Side-chain variants of a minibinder against a CASTOR ACT domain-containing protein

The target is a CASTOR ACT domain-containing protein from Actinomycetota, and the sequence used may represent a single domain of it. The site comprises a helix near the C-terminus, the loop leading into that helix and the neighbouring strands. The binder is an 87-residue minibinder that meets this site mainly with its own strands.

Target sequence: MLHLDLLPEPYAVCRLPAGSPVPAELLPDSSRPGARARSAAGDERSAPLTSITWTPAETSVICRADLAPAGAVVETGWRCLRVAGPLDLALTGILASVASPLAEARVNIFAFSTYDTDYVLVPSVRLAEAVAALTAAGHRVTNL

Starting binder sequence: SINYLDAEYTRDKDGNVDLTITTRYEGDEATIDIELTPENPLVFKESEKGKFKAVADLDGDVLRIAIVKIYPDGTRKPVQKKTIKLN

A model of the two together, with the target as the first chain:
Amino acid sequence: MLHLDLLPEPYAVCRLPAGSPVPAELLPDSSRPGARARSAAGDERSAPLTSITWTPAETSVICRADLAPAGAVVETGWRCLRVAGPLDLALTGILASVASPLAEARVNIFAFSTYDTDYVLVPSVRLAEAVAALTAAGHRVTNL
Amino acid sequence: SINYLDAEYTRDKDGNVDLTITTRYEGDEATIDIELTPENPLVFKESEKGKFKAVADLDGDVLRIAIVKIYPDGTRKPVQKKTIKLN
């Protein structure tokens, strides 16, 4: 059983040409014009998750939908589930235990891992179905 | 008997939704009342007899519902879904 947090904002999966530099829209919000303003009411939990992967074929970006870089091919309509902290955490196959019930429910996903944890994107229009499948598999989902 | 999933709702001026789900699946029935807000738009609730769990997701003017059946041996199965456009 895993605990997953639903990130509050919608996410996008984006494609840029191979070798693209870091999109300026995704840089930290220091002095750059047009950088992300703080969320209303100081909602620090909404701080953006950004994942950038450079390959010989493409530069792939996962980010909050409102931060999608100009010039990218953008697939919006995703919601992000983050595997939360250490409730049962020494287990192998953590990503598989999330992906398998979603595949069984025929919910298409986009998944990736960081040093600390795994993330799974599900289509926004299938979020209730996705959460039902995860719940039936014994996982717990909470709003972040 | 006939399986069904029905939902009735009211919505106030602040966007808060009171949702009543009525379901029957494989001869079991439940009525499940859920409150959703723009600040808490994804809500889960188990039926009183523990035979069902409902998932409701409020996405702007669209309400999406999914039902999990809980069997006596503890197994769980997603069994029904419904999408409603709110006025």

All structures and binding effects described here are computed with a model, and none is measured. On the target, the loop contributes S124 to R126, the helix L127 to A136, and the strands L6 and V141 to N143. In the starting complex, binder N40, L42 and F44 lie along the target's terminal strand, binder R64 reaches the loop, and binder K53, V55, A66, V68, R76 and K81 face the helix. Every mutation is in the binder. Each candidate is built from and compared with the reference, the best design up to that point, which is initially the starting sequence.

L42E with K53Y is predicted to weaken binding greatly. In the reference, binder L42 makes a backbone hydrogen bond to target N143, and binder K53 rests against target T135. The model cannot place the candidate reliably, so its new contacts are unknown. A carboxylate may be poorly tolerated near the target's nonpolar side chains, but the bulky tyrosine could also be responsible. Neither mutation is kept.

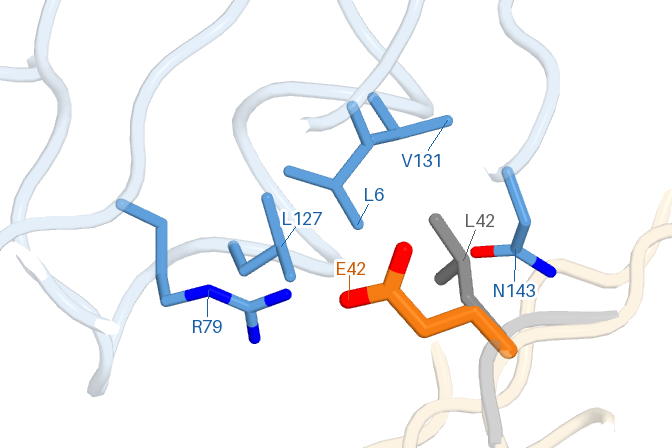
L42E is laid onto the earlier design's pose near target L6, L127, V131 and N143, with the old side chain gray, the new one orange and target residues blue. Each close-up shows one of several predicted models, with close polar atoms joined by dashes; the description keeps to bonds found in a majority of the models.

R64I ranks far worse than the reference. Binder R64 lies against target V125 and hydrogen-bonds to its backbone, whereas the isoleucine variant has no dependable bound structure. Isoleucine offers nonpolar surface but no side-chain donor, which suggests that the polar link to the target loop matters.

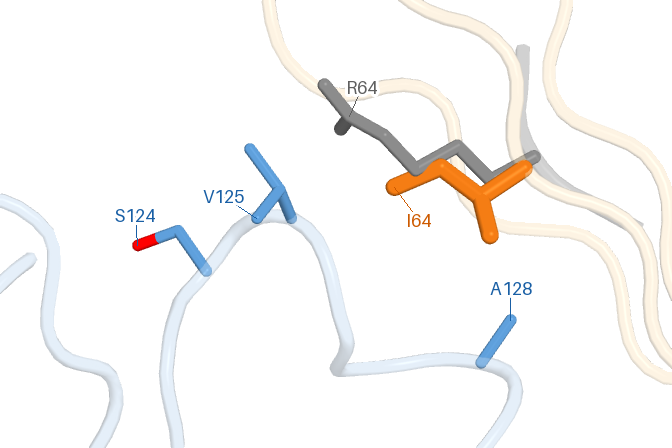
R64I is shown with target S124, V125 and A128.

With R64M, the design is a poorer predicted binder, and arginine stays. Methionine is long and flexible and might imitate the arginine stem against target V125, which could explain a smaller loss than with isoleucine. It cannot replace the hydrogen bond to the loop backbone, however, and the binding mode is again uncertain.

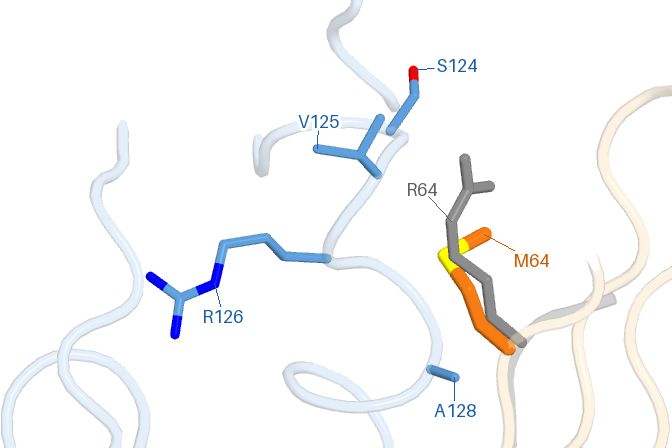
R64M is shown with target S124, V125, R126 and A128.

The candidate carrying F44Y and V55S is expected to be a much weaker binder. In the reference, binder F44 touches target V131 and V141, while binder V55 sits on target A128, V131 and A132. Both mutations bring a hydroxyl to this nonpolar surface, where it would probably shed water without finding a partner. No reliable complex is obtained, the two effects cannot be separated, and both mutations are dropped.

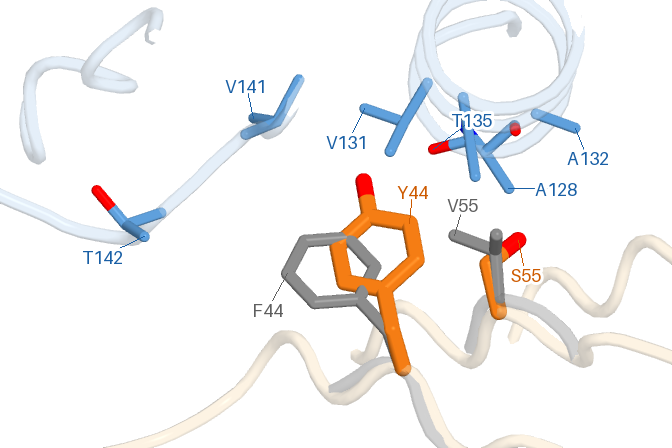
F44Y and V55S are overlaid on the earlier design's pose, with target A128, V131, A132 and V141 among the residues drawn.

Combining F44T with R64W also ranks far worse. Threonine removes the ring that meets target V131 and V141, and tryptophan puts a rigid ring system where arginine reaches the backbone of target V125. The candidate's placement is unresolved. The single mutations at binder position 64 make tryptophan a plausible cause, although this pair does not isolate it. The reference is unchanged.

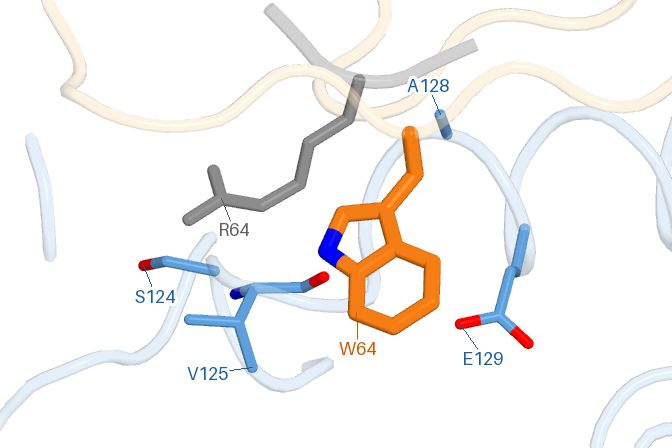
R64W is laid onto the earlier design's pose beside target S124, V125, A128 and E129.

V55W alone is predicted to weaken binding sharply and is set aside. Binder V55 fits against target A128, V131 and A132, in the middle of the helix face. The two alanines allow a close approach, so an indole probably lacks room and holds the binder's strands away. This is an inference from size, since the model finds no convincing arrangement for the variant.

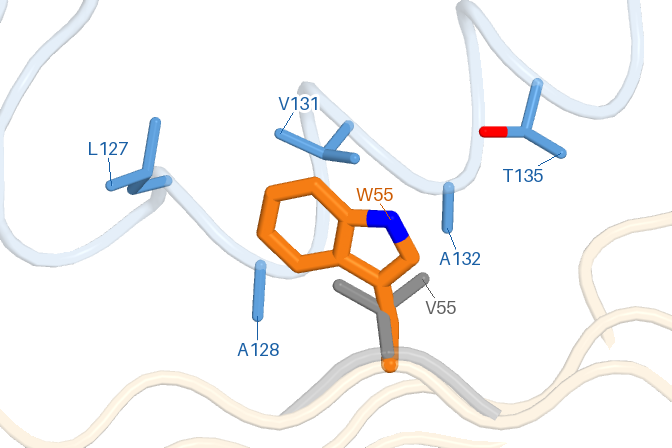
V55W is superimposed on the earlier design's pose with target L127, A128, V131, A132 and T135.

With R76K, the modelled interface improves. Binder R76 hydrogen-bonds to the backbone of target T135 and lies against target A136. Lysine retains only the A136 contact, and binder K53 also loses its contact with target T135. These changes do not explain the gain. The R76K design becomes the reference.

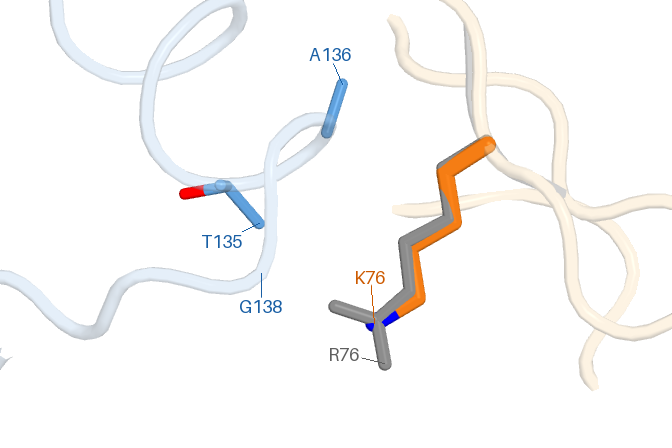
R76K is shown with target T135, A136 and G138.

L42Y gives a far poorer predicted binder, so leucine is retained. The hydrogen bond from binder L42 to target N143 is a backbone interaction, which tyrosine could in principle preserve, yet the candidate cannot be positioned with confidence. The larger, more polar ring may fit badly beside the target strand and keep the two chains from approaching.

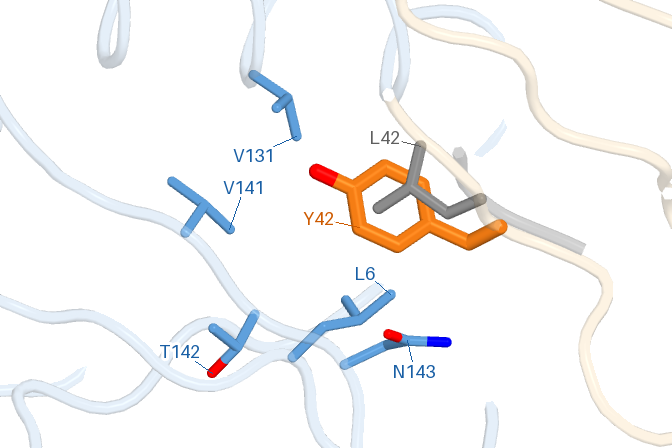
L42Y is shown with target L6, V131, V141, T142 and N143.

The modelled interface deteriorates greatly with R64A, which is not adopted. A methyl group cannot donate arginine's hydrogen bond to target V125 and offers little surface to that residue, and no trustworthy complex emerges. The result suggests that the earlier losses at binder position 64 reflect a missing interaction rather than crowding alone.

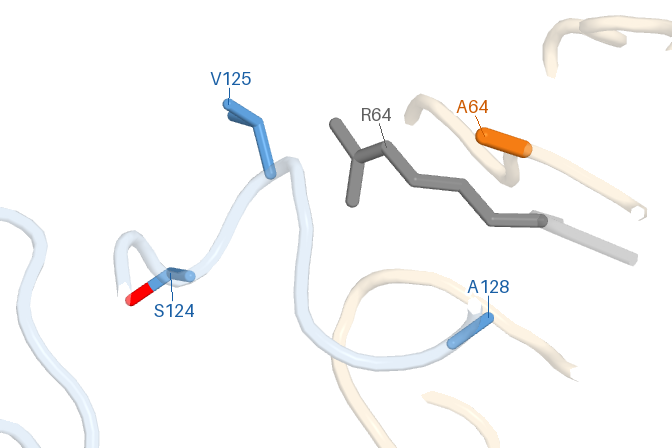
R64A is laid onto the earlier design's pose near target S124, V125 and A128.

D57V together with R64Q is predicted to strengthen binding greatly. Binder D57 touches target L127, and valine in its place contacts both L127 and A128. Binder Q64 stays against target V125 but exchanges arginine's hydrogen bond for bonds to the backbone of target S124, L127 and A128.

Both changes make chemical sense. Valine replaces a charge beside a leucine with nonpolar surface. The glutamine amide can accept as well as donate hydrogen bonds, which probably suits the first turn of a helix, where backbone NH groups lack partners within the helix. Neither mutation is tested alone, so the gain belongs to the pair, and both join R76K in the reference.

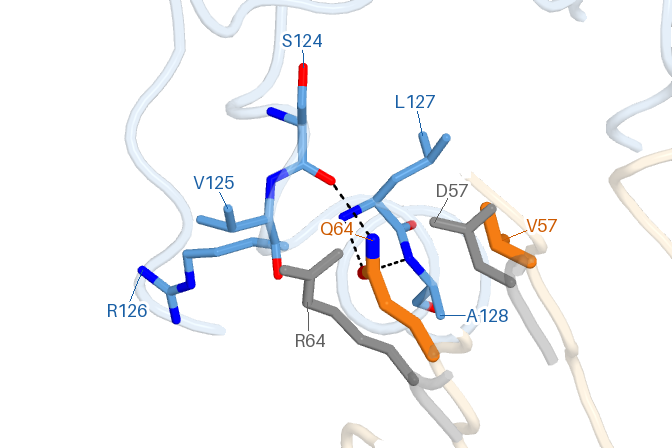
R64Q and D57V are shown with target S124, V125, R126, L127 and A128.

A candidate with L42V, A66G and K77Q ranks worse and is not carried forward. Binder V42 keeps the backbone bond to target N143 but touches target L6, whereas leucine touches V131. Glycine gives up most of binder A66's contact with target A128, and binder residue 77 only grazes target A136 as either lysine or glutamine. Elsewhere, binder N40 loses its hydrogen bond to target N143 and binder V55 leaves target A132, while binder F44, V68 and P78 gain contacts with target T142, T135 and A132, respectively. Shortening two side chains may loosen the central fit more than these additions can offset.

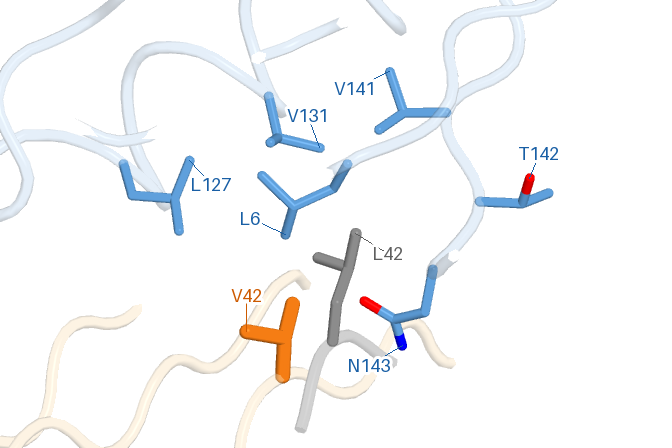
L42V is shown among target L6, L127, V131, V141, T142 and N143.

F44T, K53M and K81T together yield a better predicted binder. Binder T44 largely gives up the phenylalanine's contacts with target V131 and V141, only brushing V131 and T135, while binder L42 gains a contact with target T142. Binder M53 lies against target T135, as lysine again does in the current reference. Binder T81 still touches target E129, losing both lysine's salt bridge to it and the like-charge approach to target R126.

Relief of that repulsion and an uncharged partner for target T135 may both help, but the individual contributions are unknown. The aromatic ring at binder position 44 is evidently dispensable in this setting. All three mutations enter the reference.

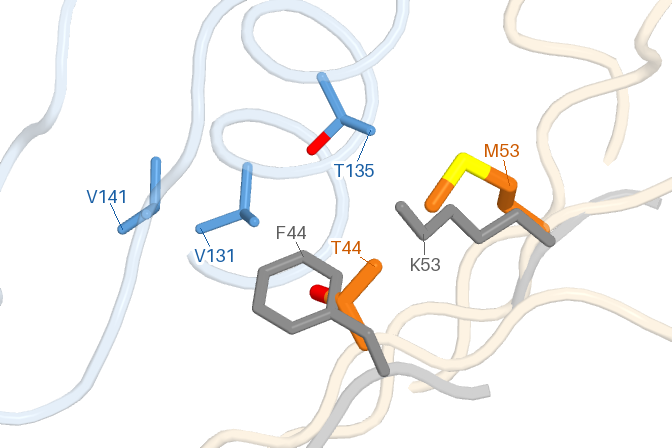
F44T and K53M are shown with target V131, T135 and V141.

The combination of V55K, D59E and V68M is expected to be a much weaker binder. In the reference, binder V55 and V68 between them cover target A128, V131, A132 and A136, while binder D59 hardly reaches target S124. The candidate has no reliable bound geometry. Burying a long, charged lysine against the helix is a likely cause, in keeping with the other losses involving binder position 55, though the accompanying mutations may contribute. None is kept.

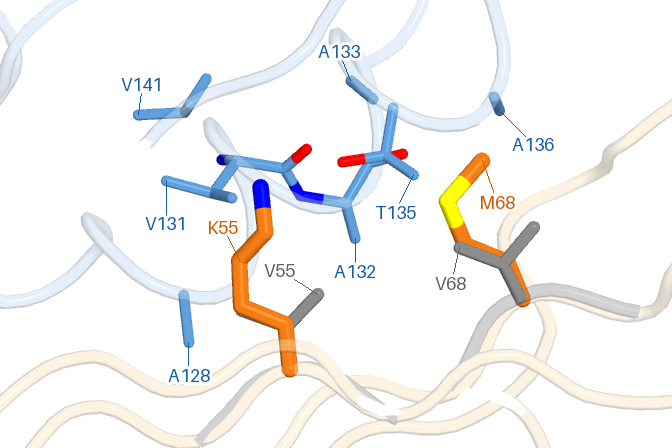
V55K and V68M are overlaid on the earlier design's pose, with target A128, V131, A132 and A136 among the residues drawn.

With A66E, V68Y and K76M, the modelled interface deteriorates, and the reference stands. Binder E66 extends alanine's contact with target A128 to E129 and A132, bringing its negative charge close to that of E129. Binder Y68 still meets target A132 and A136, and binder M76 still meets A136. Binder M53 gains target A132, but binder L42 loses target V141 and T142, and binder P78 loses target A136. Charge repulsion, or added bulk shifting the binder off the target strand, could account for the decline.

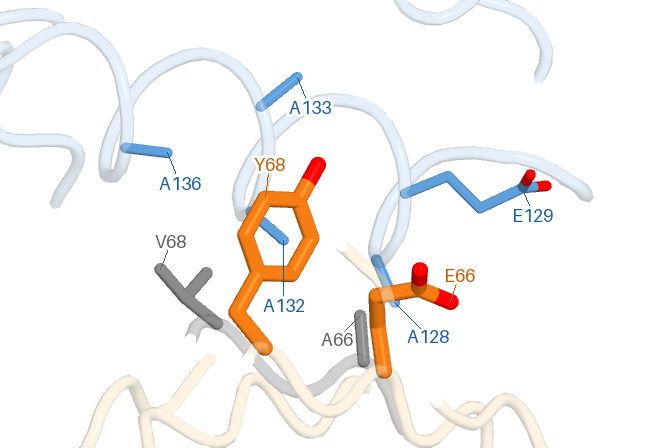
A66E and V68Y are shown with target A128, E129, A132, A133 and A136.

T44S with T81S leaves predicted binding essentially unchanged. Binder residue 44 remains at the fringe of target V131. Binder S81 keeps the contact with target E129 and adds a hydrogen bond to it, while binder M53 loses touch with target T135. The new bond may be worth little if it competes with water, or the changes may cancel. Both threonines are retained.

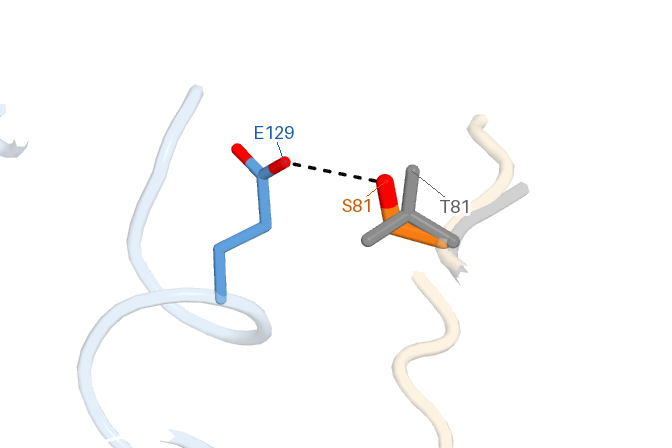
T81S is shown beside target E129.

The candidate with I32F and V55I ranks about level with the reference and does not replace it. Binder residue 32 has no persistent target contact in either form. Binder I55 covers target A128, V131 and A132 just as valine does, and binder P78 gains a contact with A132. Position 55 thus appears to tolerate one extra carbon when the side chain stays branched and aliphatic.

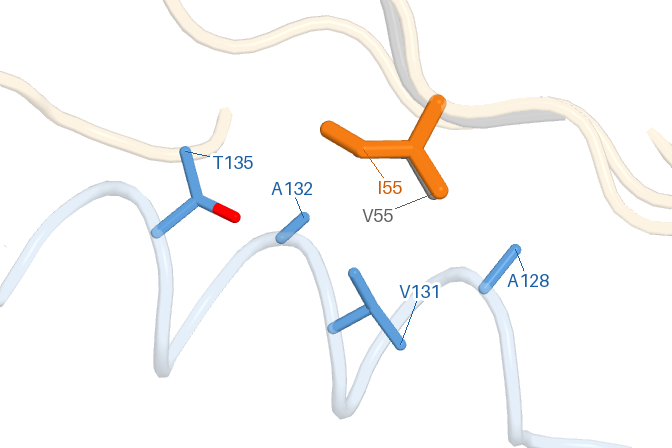
V55I is shown with target A128, V131, A132 and T135.

Q64I with K76I is predicted to weaken binding greatly, and both are discarded. Binder I64 preserves the contacts with target V125 and A128 but loses the hydrogen bonds to the backbone of target S124, L127 and A128. Binder I76 touches target A136 as lysine does, although binder V68 loses that contact. K76I cannot be excluded as a contributor, but together with R64I the result suggests that nonpolar contact at position 64 is no substitute for hydrogen bonding.

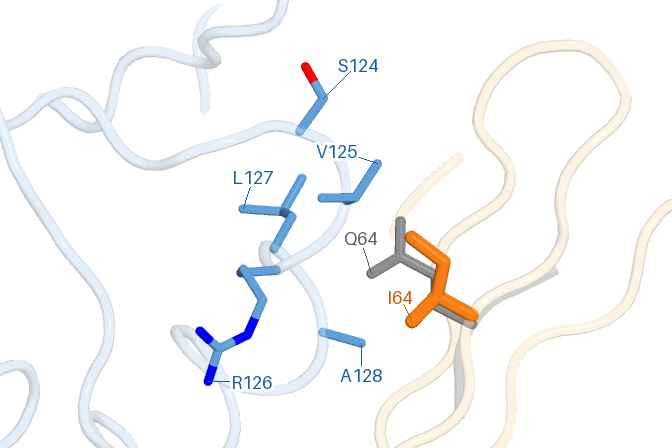
Q64I is shown with target S124, V125, R126, L127 and A128.

I32F, N40R and M53L together make little difference to predicted binding. Binder residue 32 again makes no lasting contact. Binder R40 loses asparagine's hydrogen bond and only skims target N143, and binder L53 has a more tenuous contact with target T135 than methionine has. These peripheral interactions seem to contribute little, unless the mutations compensate for one another. The reference is kept.

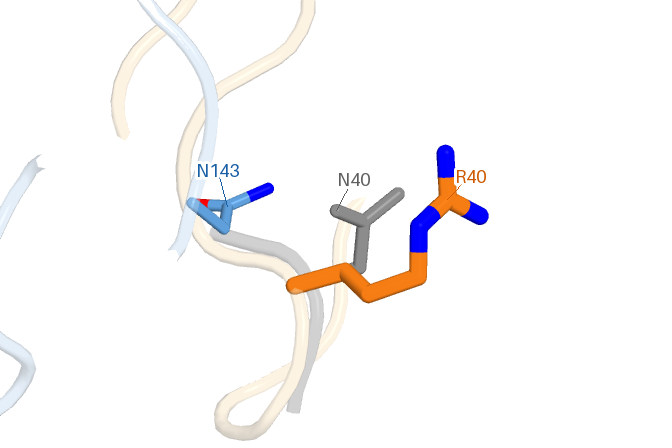
N40R is shown beside target N143.

P41S is expected to give neither a stronger nor a weaker binder and is not adopted. Proline and serine at this binder loop position both make only glancing contact with target N143, and elsewhere binder P78 picks up target A132. The rigidity of proline does not appear to be needed here.

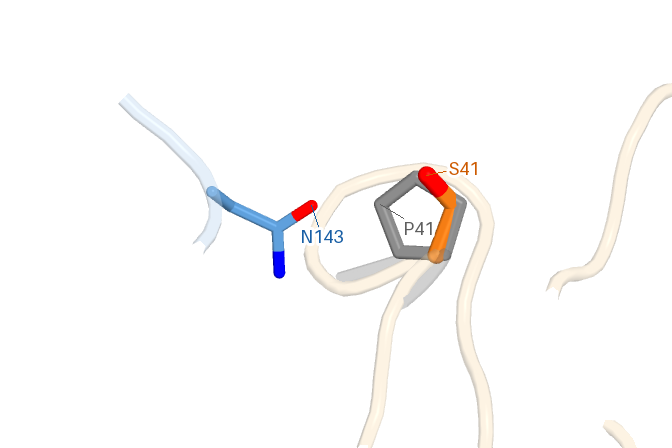
P41S is shown beside target N143.

The best design overall carries F44T, K53M, D57V, R64Q, R76K and K81T. It ranks far better than the starting design, and its interface is predicted with confidence.

Final binder sequence: SINYLDAEYTRDKDGNVDLTITTRYEGDEATIDIELTPENPLVTKESEKGKFMAVAVLDGDVLQIAIVKIYPDGTKKPVQTKTIKLN

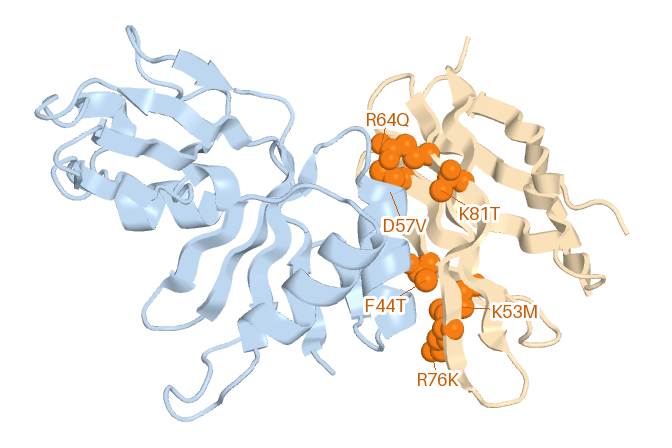
The whole final complex is shown with the target pale blue, the binder pale orange and the side chains that differ from the start as orange spheres.

The predictions favor a binder that covers the target helix with compact nonpolar side chains and makes hydrogen bonds on either side of that patch. At the start of the helix, they favor glutamine at binder position 64, bonded to the backbone of target S124, L127 and A128, paired with valine at position 57 against target L127 and A128. Along the helix, they favor valine or isoleucine at binder position 55, alanine at 66 and valine at 68, covering target A128, V131, A132 and A136. Leucine suits binder position 42, where it makes a backbone bond to target N143 and rests among target L6, V131, V141 and T142.

At the edges, lysine ranks above arginine at binder position 76, small hydroxyl side chains serve at 44 and 81, and positions 40, 41 and 53 tolerate some variation. The predictions argue against nonpolar residues at binder position 64 and large aromatic residues at 42 or 55. Less directly, because the evidence comes from combined mutations, they also disfavor polar or charged residues at 55, a charged or shortened side chain at 42, and either glycine or an acid at 66, close to target E129.